The target was bL17, a protein of the large ribosomal subunit of Mycoplasma mycoides subsp. mycoides SC. Its binding site combined β-strands with neighbouring helices and a loop, and the binder was a nanobody (VHH) of 119 residues. All structures and binding effects described here were computed, and none was measured.

Target sequence: MSYIQKRGQNTAWRTALMRNLTTELIINESLEVTQTRAKELRRHFDHMITLAKRGDLHSRRQAASWLRDIDADKKETALQKLFNKLAKKYENRNGGYTSILKLDNRKGDNAPMVIIKLI

Starting nanobody: QGQLVESGGGLVQPGGSLRLSCADAGSDFSRNDFAWYRQAPGKERELVARIDNSGSTTYADFVKGRFTISRDNAKSTLYLQMNSLKPEDTAMYYCARLVPGPDYFLLYWGQGTRVTVSA

The two are predicted to dock like this:
């Protein structure tokens, strides 16, 4: 039995992480992650903003299929915040919706760490 | 999660001292990392000091031994002792809670406390 399934699990795990991080960035607006994660997360977040600015039902369904339903303390879901607030916030901006602040490398594996936050 | 509340800011002369406090109303204070950041008008927010859940500390280069970050897990309070203050230390100072995830931290901000250093 080949371990090709482990590569698929790693891809599935990475996809699940990116869905969680995209959702958390929308809700929390600030995260500390590795630089590699931040670059990938930015791409997903920019796509979510593009969908939200389009605003049609198809775009909303696409965003809903990616985002998690995480709302521990508030009645507003990430999807609702994305389409109702962030789309308007960025309606006159084309790209560049996040900033990345470089931090010291993480102990243990020396990974470059950053803060990614919404502009 | 509970709110972070900074206090202890104010107006001080160059060479003076201030002690900033950050009360964390949330649970699990002892498991989280914490940091102080600052933001001067027109500048990006920057790290001042970080303390992990074991008490290990990291300081920005501009601190140069003038500031000391500490935590009191029993009181769920983070501190920043600032000595030998300079006009360039004038900024809004923010407490940050970093809640560990699998390969990231959720970053929560307080409202800030203003520090003004002027002759």
């Amino acid at each position: 039995m080949s371990y090709i399934q482990k590569r698929g699990q790693n891809t599935a795990w990475r996809t699940a992480l990116m869905r969680n991080l995209t959702t958390e960035l929308i809700i929390n607006e600030s995260l500390e992650v590795t630089q590699t994660r931040a670059k990938e997360l930015r791409r997903h977040f920019d796509h979510m903003i593009t969908l939200a600015k389009r605003g049609d039902l198809h775009s909303r369904r696409q965003a809903a299929s990616w985002l998690r339903d995480i709302d521990a303390d508030k009645k507003e879901t990430a999807l609702q915040k994305l389409f109702n607030k962030l789309a308007k916030k960025y309606e006159n901006r084309n790209g560049g919706y996040t900033s990345i602040l470089k931090l010291d490398n993480r102990k243990g594996d020396n990974a470059p760490m950053v803060i990614i936050k919404l502009i | 999660q509970g709110q972070l509340v900074e206090s202890g800011g104010g107006l001080v002369q160059p060479g003076g001292s201030l002690r900033l406090s950050c009360a964390d109303a949330g649970s699990d204070f002892s498991r989280n990392d914490f940091a102080w950041y600052r933001q001067a008008p027109g500048k990006e927010r920057e790290l001042v000091a970080r303390i992990d859940n074991s008490g290990s500390t990291t300081y920005a280069d501009f601190v140069k031994g003038r500031f000391t970050i500490s935590r009191d897990n029993a009181k769920s309070t983070l501190y920043l002792q600032m000595n030998s203050l300079k006009p360039e230390d004038t900024a809004m100072y923010y407490c940050a809670r970093l809640v560990p995830g699998p390969d990231y931290f959720l970053l929560y901000w307080g409202q800030g406390t203003r520090v003004t250093v002027s002759a």

Numbering is sequential along each chain and follows no antibody scheme. Target residues are always identified as such; all others belong to the nanobody. In the starting model, CDR3 lay along the target strand S30–V33, with CDR2 and framework residues adding contacts. Each variant was made from, and compared with, the best design so far, termed the incumbent.

## Variant 1: L106→V

In CDR3, L106→V shortened a leucine that rested against the helical target residue E24. The variant was predicted to bind far worse and was discarded. It could not be placed reliably, so one can only infer that valine lacked the reach this position needed.

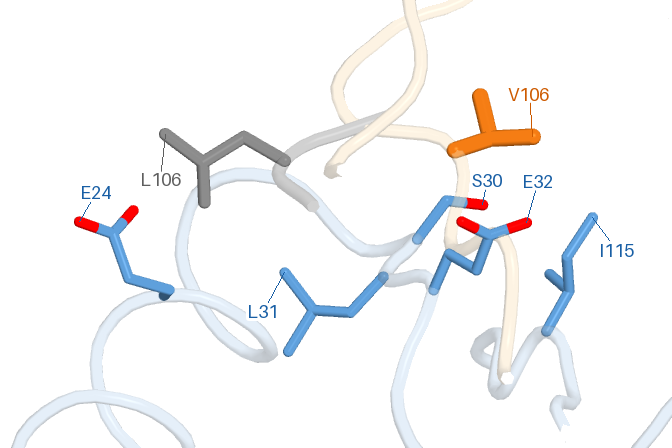
L106→V overlaid on the incumbent's pose, with the old side chain gray, the new one orange and target E24, S30, L31, E32 and I115 blue. Here and below, any dashes link polar atoms that lie close in one sampled model; the text follows the consensus of the predictions, so the two can differ.

## Variant 2: R50→K + T58→I + Y108→S

Before R50→K + T58→I + Y108→S, R50 formed a salt bridge with target E32, T58 had no stable partner and Y108 grazed target N28. The combination was far inferior by the score and was dropped. No dependable binding mode emerged, and the loss could not be assigned to any one mutation.

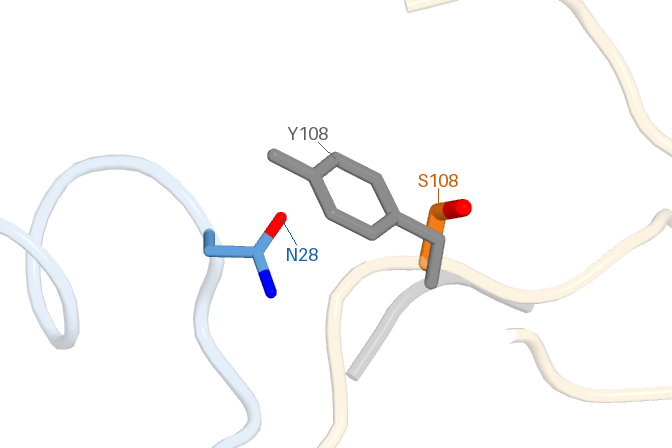
Y108→S beside target N28, superimposed on the incumbent's pose.

## Variant 3: D103→G

D103→G removed a CDR3 carboxylate that paired with target R37 and R106. Predicted affinity was essentially unchanged, and the incumbent stayed. Glycine hydrogen-bonded to target R37 through its backbone, while contacts elsewhere were both gained and lost. The salt bridges apparently contributed little overall, perhaps because desolvating the charges offset their attraction.

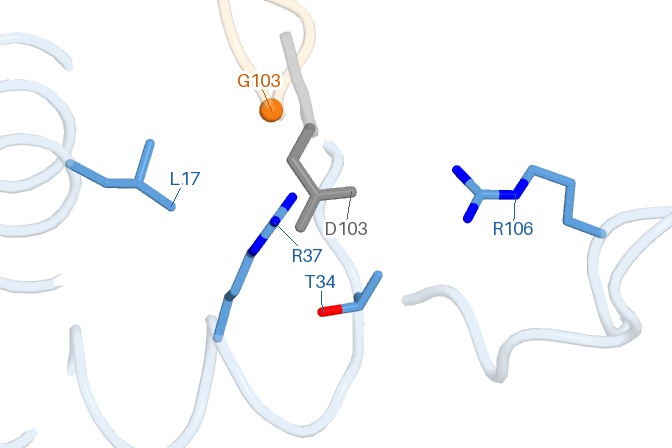
D103→G with target L17, T34, R37 and R106.

## Variant 4: Y104→I

The CDR3 ring replaced in Y104→I had lain against target L17, L21 and V33. The modelled interface deteriorated, so tyrosine was retained. Although the variant's placement was uncertain, isoleucine probably covered this hydrophobic patch between helix and strand less well than a broad aromatic ring.

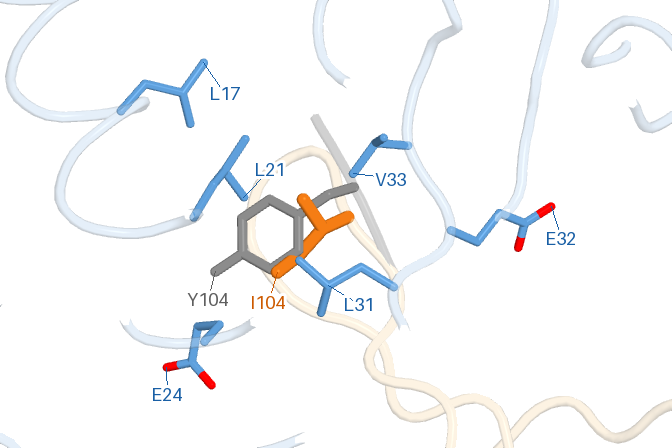
Y104→I among target L17, L21, E24, L31, E32 and V33.

## Variant 5: S56→H + T58→N + P102→W

S56→H + T58→N + P102→W altered a serine hydrogen-bonded to target K107, an unengaged threonine and a proline that brushed target W13. The score hardly moved, and none was kept. N58 took over the bond to target K107, and W102 spread across target W13, A16, L17 and N20. The contacts do not explain why this added surface brought no advantage.

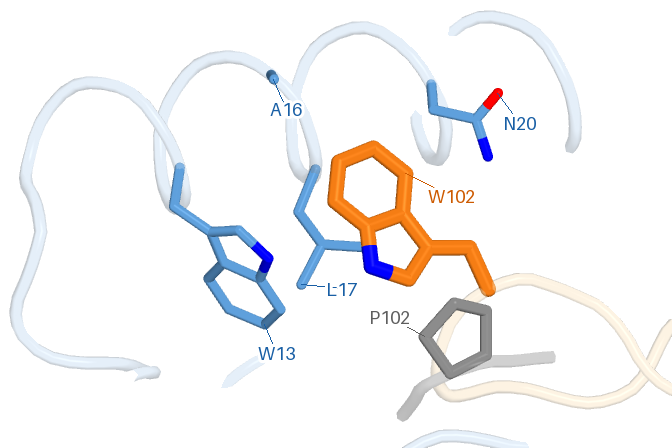
P102→W with target W13, A16, L17 and N20.

## Variant 6: L107→P

L107→P changed a CDR3 residue that touched target S30, L31 and I115 and hydrogen-bonded through its backbone to target N28. Predicted affinity was lower, and the incumbent stood. No reliable complex was obtained, but proline, with its constrained backbone and missing amide hydrogen, plausibly fitted poorly alongside a strand.

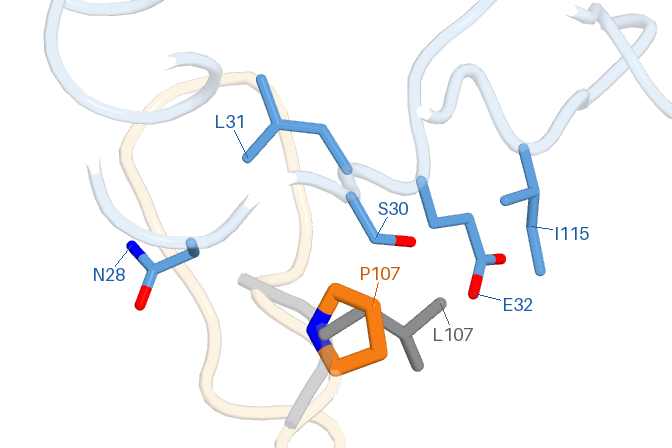
L107→P near target N28, S30, L31, E32 and I115.

## Variant 7: L106→W

With L106→W, an indole replaced the leucine lying on target E24. This variant proved inferior by the score and was set aside. Its position on the target was unresolved. Taken with the valine result, the loss suggested a space suited to leucine's length and shape.

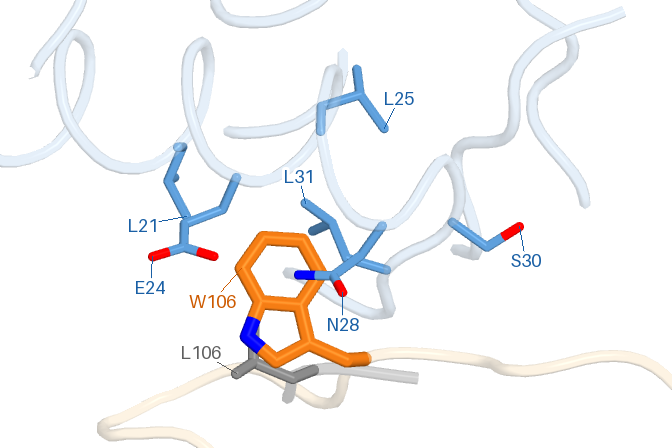
L106→W amid target L21, E24, L25, N28, S30 and L31.

## Variant 8: L107→V

L107→V trimmed the leucine that contacted target N28, S30, L31 and I115. The modelled interface improved, and the variant became the incumbent. V107 kept the bond to target N28, exchanged packing on target I115 for target E32, and gained a main-chain hydrogen bond with the backbone of target S30. L106 and Y108 also engaged target N28. Closer pairing with the strand was the likely benefit.

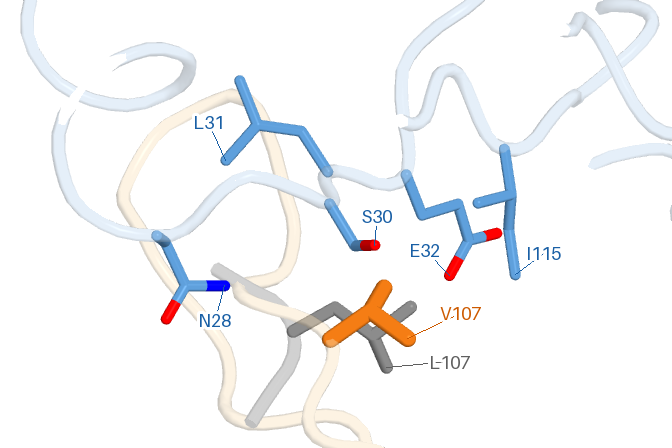
L107→V alongside target N28, S30, L31, E32 and I115.

## Variant 9: R50→P

In CDR2, R50→P replaced the arginine salt-bridged to target E32. Predicted affinity fell steeply, and the mutation was rejected. With no trustworthy pose, loss of the interaction could not be separated from possible distortion of the nanobody's own strand by proline.

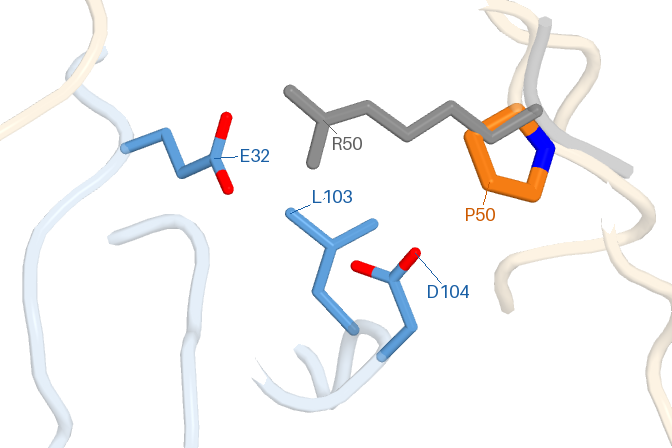
R50→P laid onto the incumbent's pose, with target E32, L103 and D104.

## Variant 10: V107→M

V107→M lengthened the side chain lying over target S30, L31 and E32. The two designs were predicted to bind about equally, and valine remained. Methionine preserved the backbone bonds to target N28 and S30 and reached target I115, while R45 came close to the like-charged target K117. Backbone pairing seemed to matter more here than side-chain length.

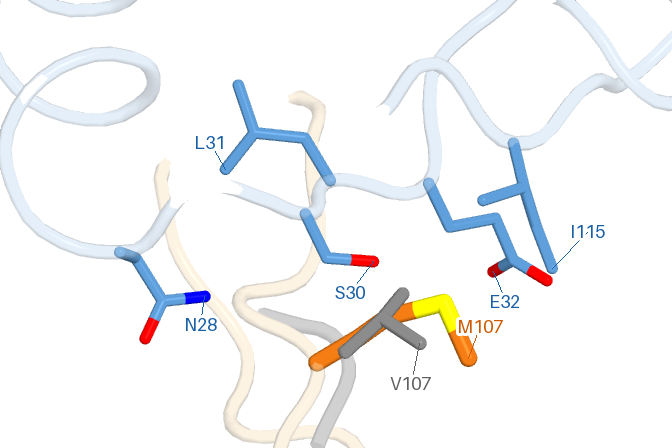
V107→M with target N28, S30, L31, E32 and I115.

## Variant 11: D103→S

D103→S put a small neutral residue in place of the aspartate that lay against target R37 in a salt bridge. The variant was superior by the score and was carried forward. Serine only skimmed target W13, L17 and R37, but Y37 gained a hydrogen bond to the backbone of target K102, R50 met target L103 and T58 met target D104. The benefit may therefore have come from a resettling of the wider interface.

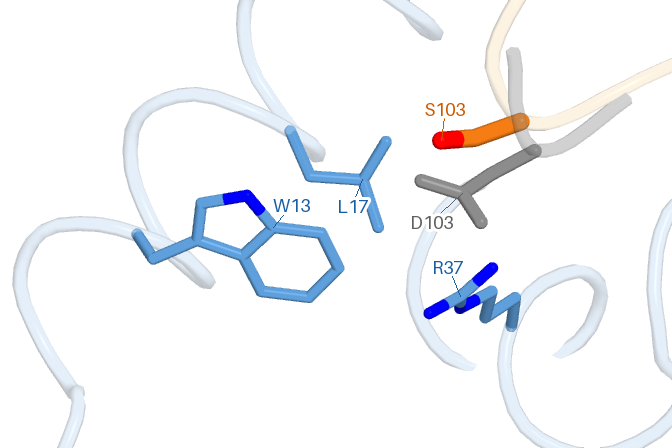
D103→S near target W13, L17 and R37.

## Variant 12: R50→H + S103→V + F105→N

R50→H + S103→V + F105→N spanned CDR2 and CDR3. R50 had formed salt bridges with target E32 and D104 and touched target L103, S103 had made only glancing contacts, and F105 had rested on target E32, their backbones paired. Predicted affinity was higher, and all three mutations entered the incumbent.

H50 retained only the contact with target L103, V103 remained peripheral, and N105 added a hydrogen bond to target E32 while preserving the pairing. A polar partner for that glutamate may have helped, although no mutation was tested alone.

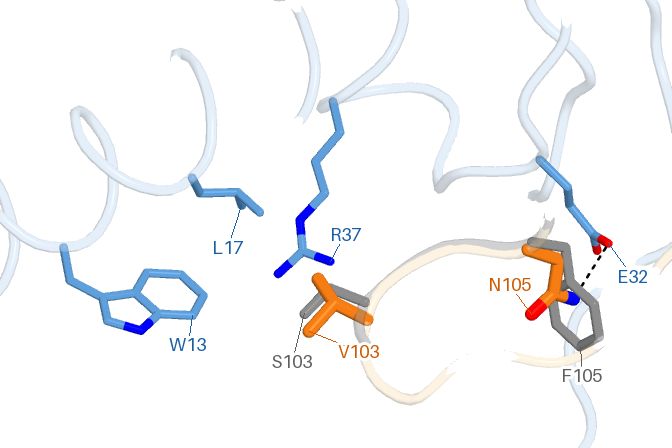
F105→N and S103→V with target W13, L17, E32 and R37.

## Variant 13: N105→S

N105→S shortened the residue that held target E32 by both backbone and side chain. The modelled interface deteriorated sharply, and asparagine stayed. Serine found no lasting contact, the nanobody shifted, and D52, L98 and L106 lost their respective contacts with target K107, L103 and E24. Position 105 thus appeared to anchor the whole binding mode.

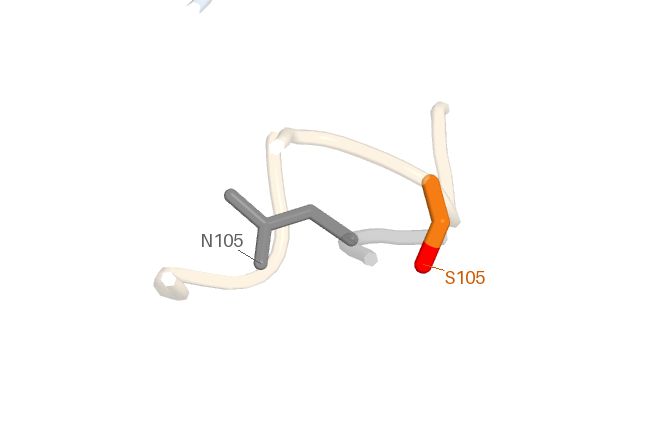
N105→S with the incumbent laid onto the new pose and no target residue close enough to draw.

## Variant 14: Y108→G

At the end of CDR3, Y108→G removed a ring that leaned on target N28. Binding was predicted to be much worse, leaving the incumbent in place. No convincing complex was modelled; lost packing and greater backbone flexibility were both plausible causes.

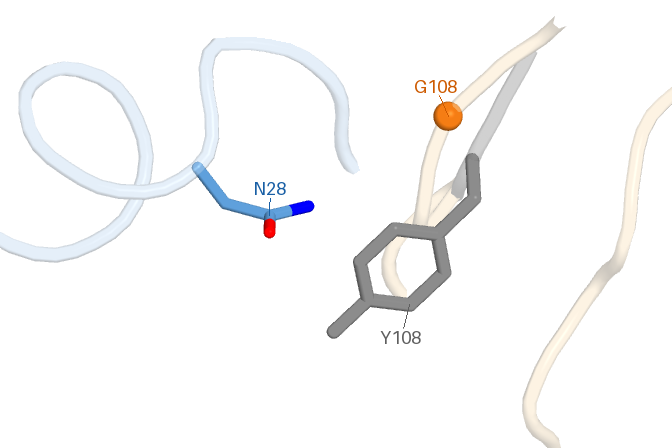
Y108→G and target N28, shown in the incumbent's pose.

## Variant 15: N105→R

N105→R introduced a positive charge where asparagine had hydrogen-bonded to target E32. The variant was predicted to bind better and replaced the incumbent. Arginine maintained the backbone pairing and packing and formed a salt bridge with target E32, which probably explained the gain. Nearby, L98 moved from target L103 to target E32, and V103 settled against target L17.

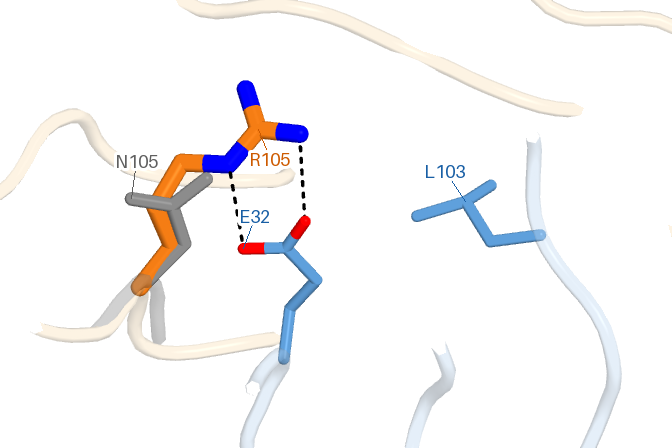
N105→R beside target E32 and L103.

## Variant 16: V103→G

The valine removed by V103→G touched target L17, and its backbone hydrogen-bonded to target R37. The result was inferior by the score and was not adopted. Glycine lost both interactions and merely grazed target V33. Since glycine had earlier matched aspartate, the loss probably reflected valine's useful nonpolar contact in this setting.

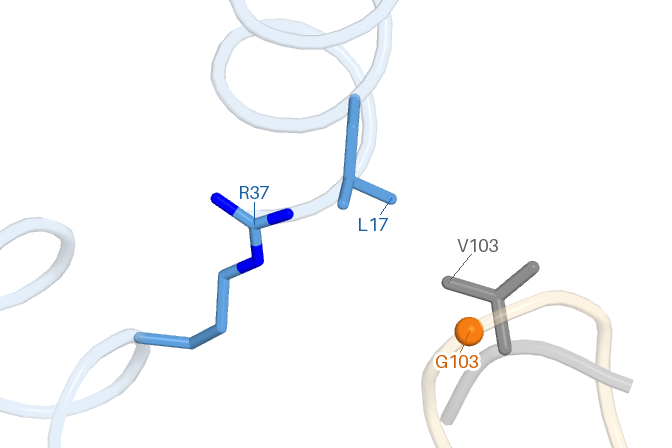
V103→G with target L17 and R37.

## Variant 17: Y104→K + R105→H + V107→Y

Y104→K + R105→H + V107→Y altered the ring on target L21, E24 and L31, the salt bridge to target E32 and the valine paired with target S30. Predicted affinity was far lower, and the set was discarded. The binding geometry was indeterminate. Lost aromatic packing, weaker charge pairing or crowding could each have contributed.

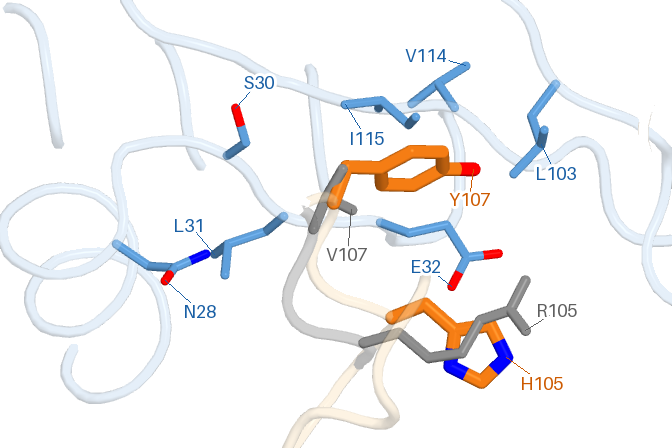
V107→Y and R105→H overlaid on the incumbent's pose, with target N28, S30, L31, E32, L103, V114 and I115.

## Variant 18: T58→R

In CDR2, T58→R replaced a threonine that touched and hydrogen-bonded to target D104. The modelled interface neither improved nor deteriorated appreciably, so threonine was kept. Arginine formed a salt bridge with the same aspartate, apparently exchanging one polar interaction for another of similar worth.

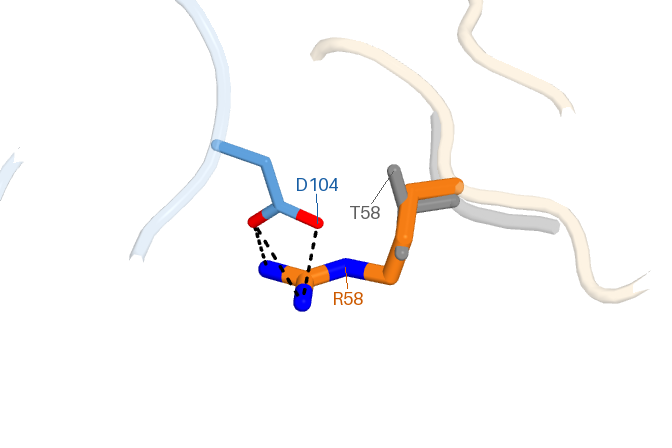
T58→R next to target D104.

## The final design and the target's preferences

The best design overall was variant 15, which carried R50→H + D103→V + F105→R + L107→V relative to the start. It was predicted to bind far better than the starting nanobody, and its interface was modelled with confidence.

Final nanobody: QGQLVESGGGLVQPGGSLRLSCADAGSDFSRNDFAWYRQAPGKERELVAHIDNSGSTTYADFVKGRFTISRDNAKSTLYLQMNSLKPEDTAMYYCARLVPGPVYRLVYWGQGTRVTVSA

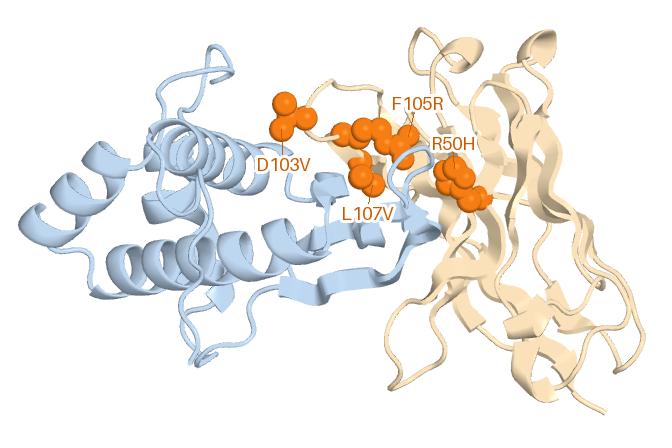
The final complex, with the target pale blue, the nanobody pale orange and side chains that differ from the start as orange spheres.

The predictions favored a CDR3 whose backbone paired with target E32 and S30 through positions 105 and 107. Position 105 did best with arginine, complementing the glutamate, and position 107 with valine or methionine. Around them, the preferred residues were valine at 103 against target L17, tyrosine at 104 over target L21 and L31, leucine at 106 against target E24, and tyrosine at 108 on target N28. Framework Y37 and W109 covered target L101 and I115, while D52 and S56 held target K107, although none of these was varied alone.

The predictions disfavored proline at 50 or 107, serine at 105, isoleucine at 104, valine or tryptophan at 106, and glycine in place of V103 or Y108. Salt bridges from positions 58 and 103 offered no computed advantage, so the favored design placed charge opposite target E32 and supported the paired backbone with well-fitted nonpolar and aromatic side chains.